An aspartate on a β-strand is the most distinctive feature of this site: it sits beside a phenylalanine, and two arginines of the starting binder converged on its negative charge. The target is a Streptomyces protein of the peptidase M23 family, whose members typically cut bacterial cell-wall peptides; the sequence shown may be one domain of it.

Target sequence: MVHALPVFRNINRRAAAIGLAVVTCAGVTTFATGSQAHAVTVIYSSSPCISRDSRGFDPDCEADLFINYNSSPQSGVLPAPGAIADMYGDIYDFSAGLDGNGQYVFVFSTAGSRPGAGQQIKNNAASADPCGVNSYRIYYNSGYSGHSQYFGSDRYCDGDFNFDSTLKNEDASEHWS

The binder is a minibinder of 63 residues.

Starting binder sequence: MIEVEQFGDYVRITENGETYYGEILDESEFVKEDYTVTRIVFQYLDPDGKPVKKRGRVYVILD

The aspartate is target D86, and its neighbor is target F66. Binder R57, on strand 5, paired with D86, lay against F66 and hydrogen-bonded to the backbone of target A63 and C131. Binder R39, on strand 4, also paired with D86. R55 reached target D160, E23 paired with target R114, and D26 hydrogen-bonded to target S46 and S109. Nothing here was tested at the bench: the structures and every effect on binding come from computation. In each round below, edits were made to the best design so far, called the parent.

The first round joined K53→R to R57→M. K53, in a loop, lay against target V77, while R57 held D86, F66 and the backbone of A63 and C131. Together the edits were predicted to diminish binding, so the parent stayed as it was. The model gave no dependable placement for either new side chain. Methionine carries no charge to pair with D86, which may be part of the cause, but the two edits were not separated.

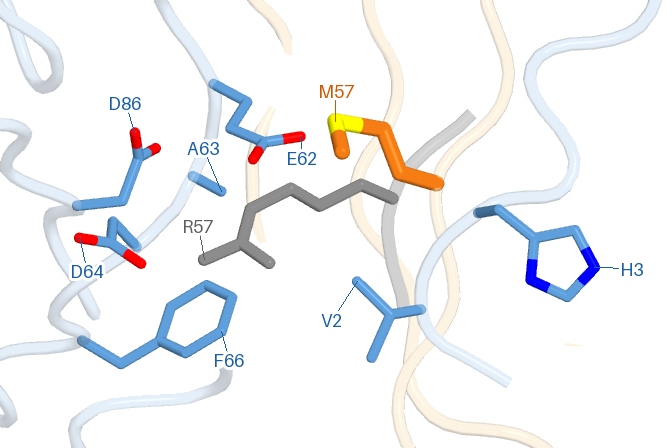
Close-up of R57→M, with the old side chain in gray, the new one in orange and target residues, including A63, F66 and D86, in blue. These views use one predicted model apiece and draw its polar contacts as dashes; the text follows the consensus of the predictions, so the two can differ.

The next round combined D26→S with P47→E. D26, on strand 3, hydrogen-bonded to target S46 and S109 and rested on S109; P47, in a loop, had no lasting contact with the target. Predicted binding was far weaker, and the parent was kept. The new contacts could not be read reliably. Serine is smaller than aspartate and uncharged, so it may have served S46 and S109 less well, though P47→E could share the blame.

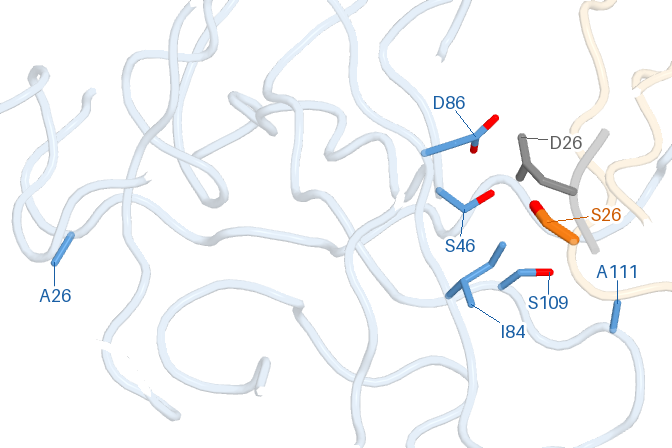
Close-up of D26→S, with target residues S46, D86, S109 and A111 among those drawn.

Then came Y10→W plus R57→W. Y10, on strand 2, had no steady partner on the target; R57 made the contacts already described. The pair was predicted to be deleterious, and neither edit was carried forward. W57 lay against target A63, F66 and C131, but the salt bridge to D86 was gone. The binder also shifted, bringing its D26 close to D86, like charge facing like, and L62 onto target R13. An uncharged tryptophan probably could not replace what arginine offered D86.

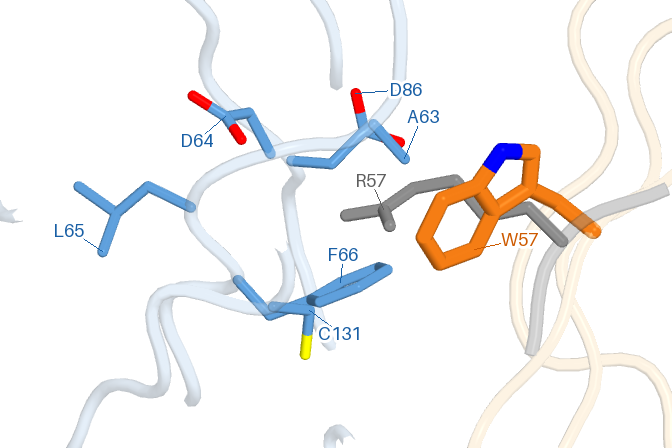
Close-up of R57→W, with target residues A63, F66, D86 and C131 among those drawn.

The following round paired D26→S with E27→A. D26 held S46 and S109, while its neighbor E27 only grazed S109. Predicted binding was much weaker, so the parent remained. Neither new residue could be placed with any certainty. Both edits removed a negative charge and shortened a side chain, and the result cannot be divided between them.

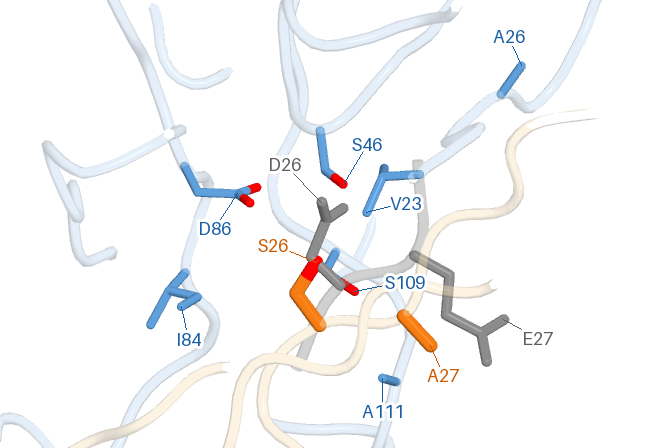
Close-up of D26→S with E27→A, with target residues S46, D86, S109 and A111 among those drawn.

K32→R and L45→F were tried together next. Neither K32, in a loop, nor L45, on strand 4, had a steady contact with the target. The combination was predicted to be neutral, and the parent was not replaced. R32 now hydrogen-bonded to the backbone of target P59 and lay against that proline, while F45 still found no partner. The binder shifted as well, so the new contact may have been offset elsewhere; the contacts do not settle it.

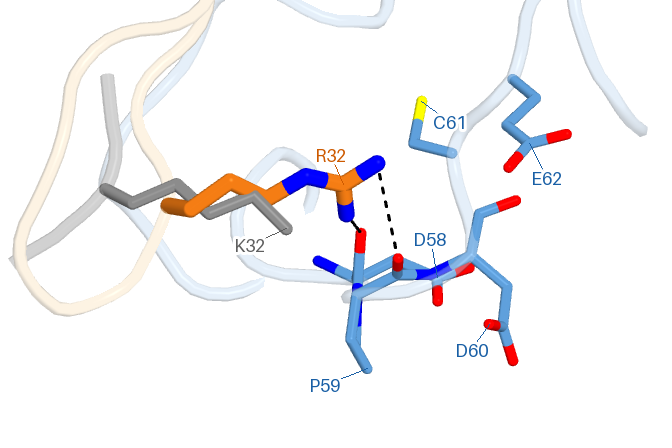
Close-up of K32→R, the old binder laid onto the new pose, with target residues P59, D60 and C61 among those drawn.

D26→S was then made alone. As before, D26 hydrogen-bonded to S46 and S109. This single edit was predicted to diminish binding, and the parent kept its aspartate. The model again left the position of S26 unclear. With no second edit to confuse matters, the loss points to the aspartate itself, plausibly because serine is shorter and lacks its charge.

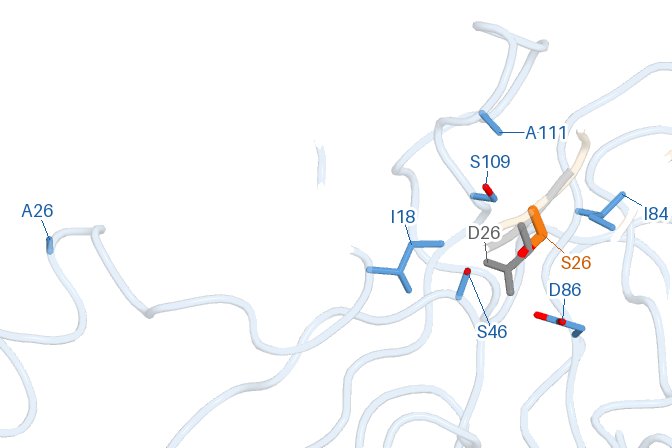
Close-up of D26→S made alone, with target residues S46, I84, D86 and S109 among those drawn.

R57→I was also made by itself, replacing the arginine that paired with D86 and hydrogen-bonded to the backbone of A63 and C131. Predicted binding was weaker, and the parent was unchanged. No trustworthy contacts could be assigned to I57. Isoleucine is nonpolar, so it could lie near F66 but could not answer the charge of D86, a likely reason for the loss.

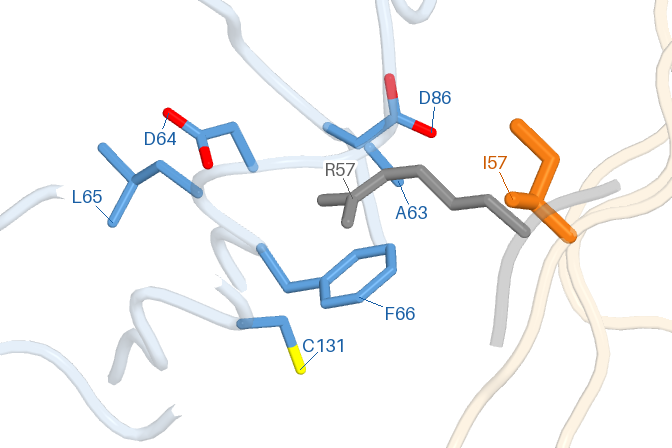
Close-up of R57→I, with target residues A63, F66, D86 and C131 among those drawn.

The same position was next given an aromatic ring with a polar group, R57→Y. The arginine's contacts at stake were the same: D86, F66 and the backbone of A63 and C131. The edit was predicted to be deleterious, so R57 stayed. The new side chain had no reliable placement. Tyrosine can form hydrogen bonds, but it lacks arginine's positive charge, and that again seems the simplest explanation.

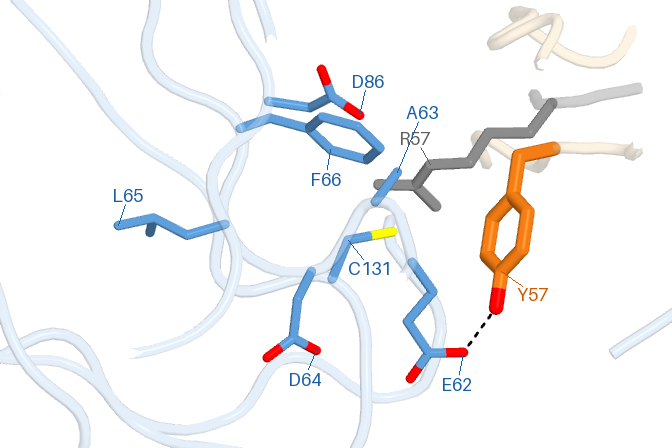
Close-up of R57→Y, with target residues E62, A63, F66 and D86 among those drawn.

V4→Y moved attention to strand 1, where V4 had no steady contact with the target. This edit was predicted to be neutral, leaving the parent in place. Y4 lay against target I11, and the binder shifted somewhat. The larger aromatic side chain found a nonpolar neighbor, yet the contacts do not show why this brought no predicted gain.

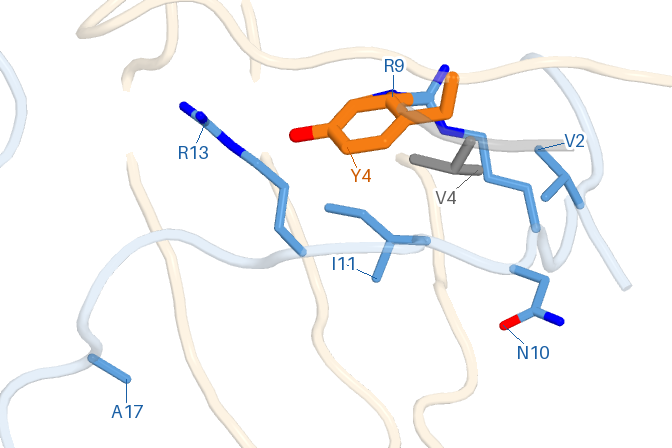
Close-up of V4→Y, with target residues R9, I11 and R13 among those drawn.

Another round joined F7→Y to D26→S. F7, on strand 1, had no steady target contact, whereas D26 had its hydrogen bonds to S46 and S109. Predicted binding dropped severely, and both edits were dropped. Neither new side chain was placed dependably. The loss was larger than for D26→S alone, which suggests that F7→Y may have added harm, although no round tested it separately.

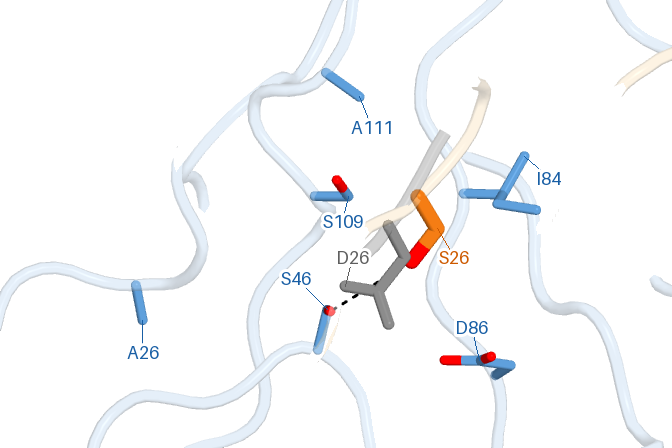
Close-up of D26→S from the round with F7→Y, with target residues S46, D86, S109 and A111 among those drawn.

L25→I exchanged one nonpolar side chain for another of the same size but different branching. L25, on strand 3, lay against target I84 and R114, and its backbone hydrogen-bonded to S109. Predicted binding was weaker, and the parent kept leucine. I25 retained all of those contacts, though the binder shifted. The contact list therefore does not explain the loss.

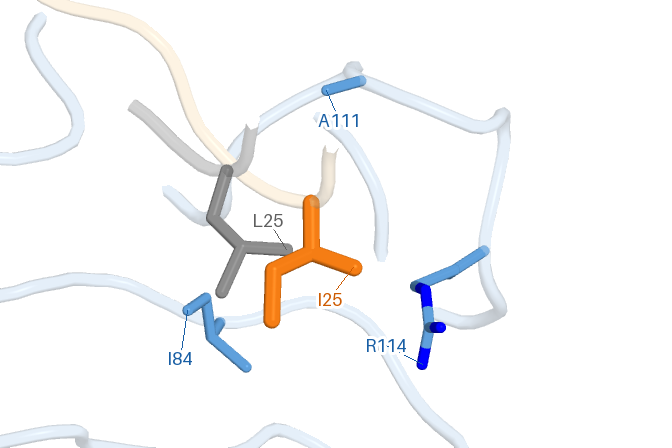
Close-up of L25→I, with target residues I84, A111 and R114 drawn.

Y21→V and R57→M came next. Y21, on strand 3, had no steady partner on the target; R57 still paired with D86. The two edits together were predicted to diminish binding greatly, and the parent stood. Neither replacement settled into a readable position. Losing the arginine's charge probably contributed, as at this position before, but the share owed to Y21→V is unknown.

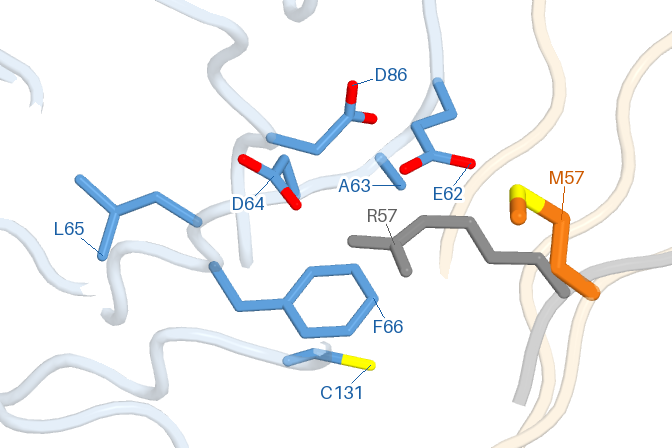
Close-up of R57→M from the round with Y21→V, with target residues A63, F66, D86 and C131 among those drawn.

The next round combined E29→W with V37→K. E29, on strand 3, made only slight contact with target I50 and S51, and V37, on strand 4, had no steady contact. Predicted binding was far stronger, so both edits were carried forward into a new parent. W29 lay against target A16, K37 lightly touched P59, and R55 gained contact with P79 as the binder shifted. Tryptophan's large nonpolar surface may have helped, but the edits were never separated, so neither can claim the gain.

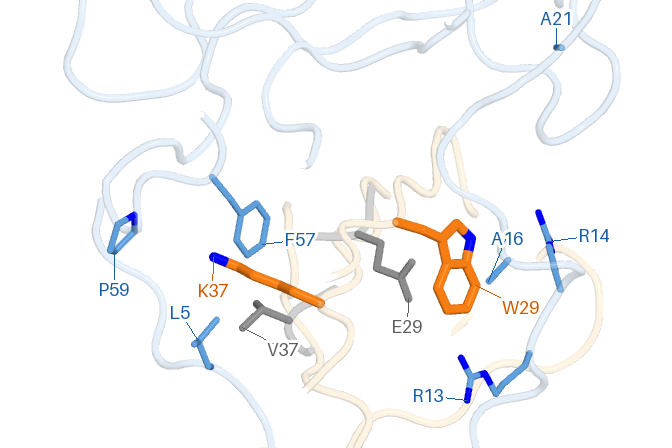
Close-up of E29→W with V37→K, with target residues R13, A16, F57 and P59 among those drawn.

On this new parent, E27→L was joined to R39→Y. E27 grazed S109; R39 hydrogen-bonded to target S47, lay against A63 and paired with D86. Predicted binding was far weaker, and the parent was retained. Y39 kept a hydrogen bond to D86 but not the salt bridge, and L27 merely brushed S109 and A111. Contacts from F30 to C49, R55 to P79 and R57 to C131 also disappeared. Loss of positive charge at 39 is a plausible factor, though not an isolated one.

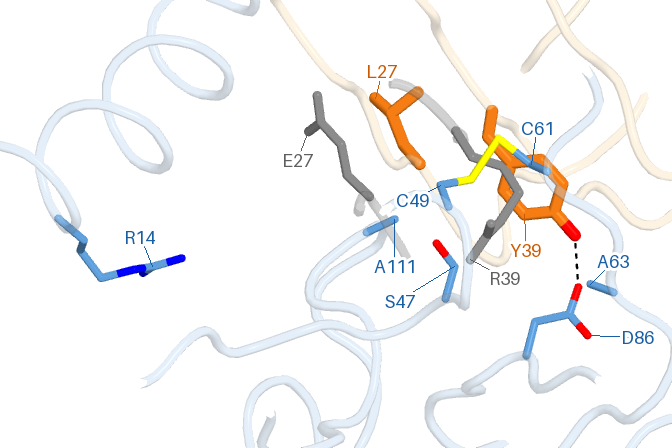
Close-up of R39→Y with E27→L, with target residues S47, A63, D86 and A111 among those drawn.

R55→Y followed, on strand 5. R55 formed salt bridges with target D129 and D160, lay against F66 and P79, and hydrogen-bonded to the backbone of C157 through both its side chain and its own backbone. The edit was predicted to be strongly deleterious, so the parent kept R55. Y55 could not be placed reliably. A neutral tyrosine cannot pair with the two aspartates as arginine did, a likely source of the loss.

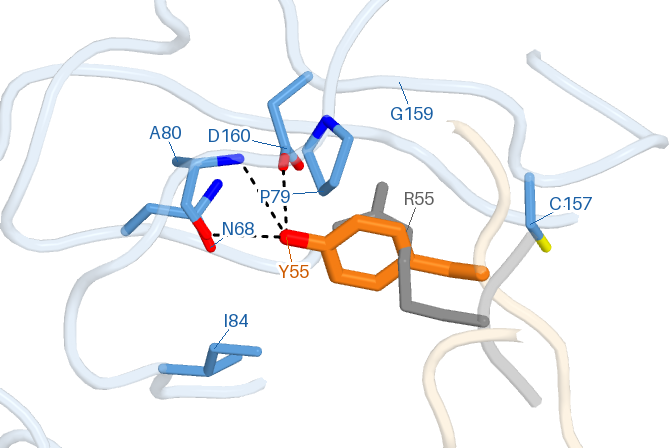
Close-up of R55→Y, with target residues P79, C157 and D160 among those drawn.

V41→I and L62→H were then tried as a pair. V41, on strand 4, lay against F66 and D86, while L62, on strand 5, lightly touched target F8, I11 and R13. Together they were predicted to diminish binding severely, and neither was kept. Their new contacts remained unresolved. Histidine is more polar than leucine, which may suit F8 and I11 poorly, but the enlarged side chain at 41 could equally be responsible.

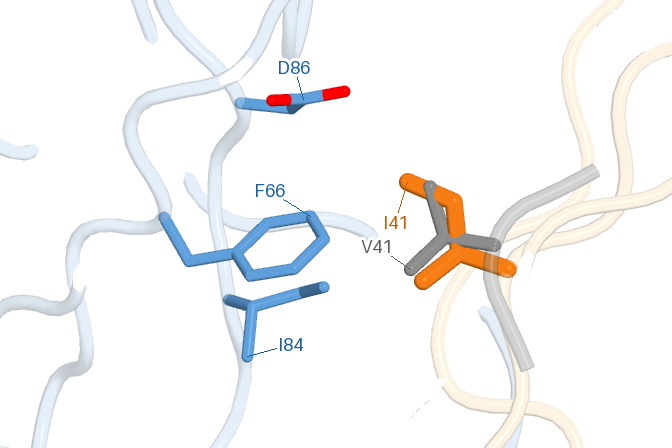
Close-up of V41→I, with target residues F66, I84 and D86 drawn.

E27→D and K53→R shared the next round. E27 skimmed S109, and K53 lay against target L78, P79 and D158. Predicted binding was much weaker, leaving the parent unchanged. D27 lightly touched S109 and A111, while R53 moved onto V77 and L78, losing P79 and D158. Both edits preserved charge, so charge alone cannot explain the result, and their effects cannot be separated.

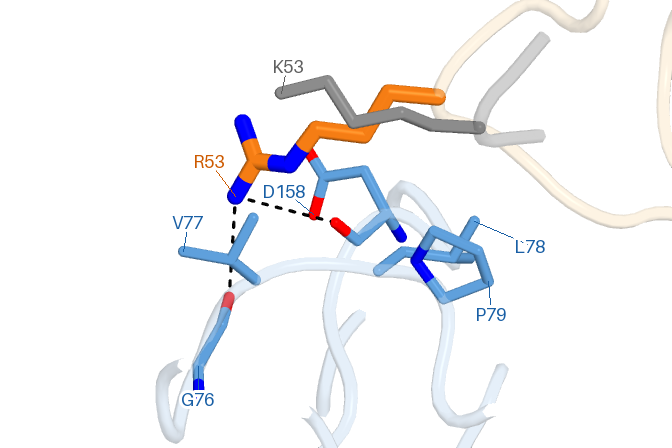
Close-up of K53→R, with target residues V77, L78, P79 and D158 among those drawn.

R55→P returned to the arginine that paired with D129 and D160 and held C157. It was predicted to weaken binding greatly, and the parent again kept R55. No dependable contacts could be read for P55. Like tyrosine, proline has no positive charge for the two aspartates, which fits both results at this position.

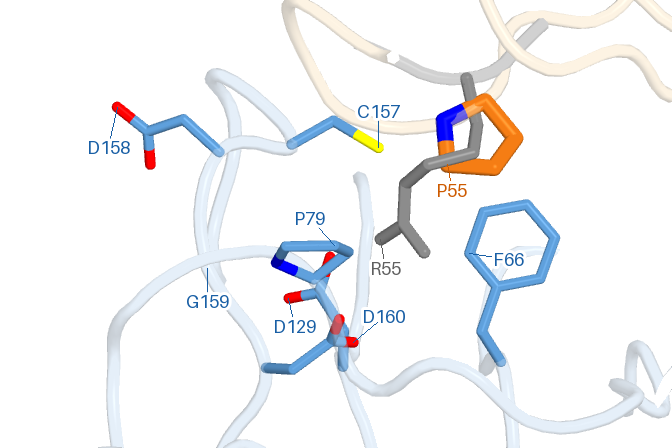
Close-up of R55→P, with target residues F66, D129, C157 and D160 among those drawn.

K54→R altered the neighboring loop residue, which only grazed target Y156, C157 and D158. The edit was predicted to be beneficial, and R54 joined W29 and K37 in the new parent. R54 touched the same three residues just as lightly. Both side chains are positively charged, so the contacts do not explain the gain.

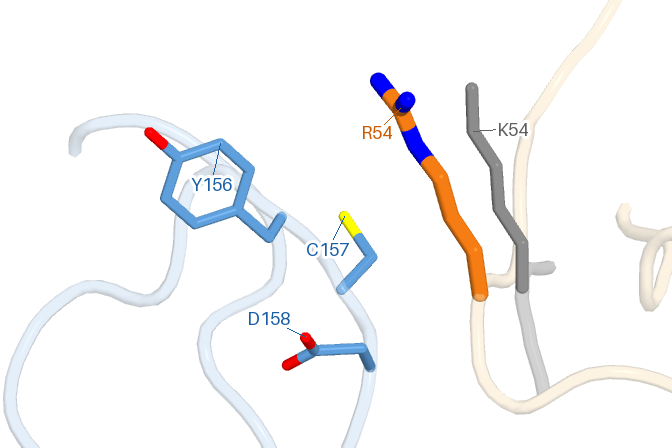
Close-up of K54→R, with target residues Y156, C157 and D158 drawn.

With no further edits tried, this parent was the best design overall, carrying E29→W, V37→K and K54→R, and its predicted binding was far stronger than the starting design's.

Best binder sequence: MIEVEQFGDYVRITENGETYYGEILDESWFVKEDYTKTRIVFQYLDPDGKPVKRRGRVYVILD

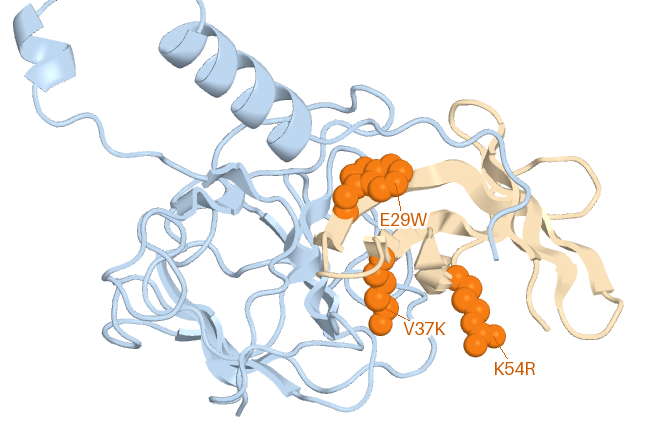
The whole final complex, target in pale blue and binder in pale orange, with the side chains that differ from the start shown as orange spheres.

The predictions favor a binder that answers this target's acidic patches with positive charge. Position 57 carries the clearest lesson: arginine suited D86, F66 and the backbone of A63 and C131, and every uncharged replacement did worse, including isoleucine and tyrosine made alone. Arginine at 55 likewise served D129, D160 and C157, and neither tyrosine nor proline could stand in. Arginine at 39 looks worth keeping, but was changed only alongside E27.

On the serine side, aspartate at 26 suited S46 and S109 better than serine did, and leucine at 25 was preferred to isoleucine for reasons the contacts do not reveal. Tryptophan at 29 and lysine at 37 are favored as a pair; in the final model K37 also formed a salt bridge with target D60. Arginine at 54 was favored over lysine, without a clear cause. Changes at 27, 41, 53 and 62 accompanied losses but were never isolated, so caution is wiser there than a firm rule. Above all, the predictions advise against giving up positive charge at 55 or 57, even for a side chain that could cover the nearby nonpolar surface.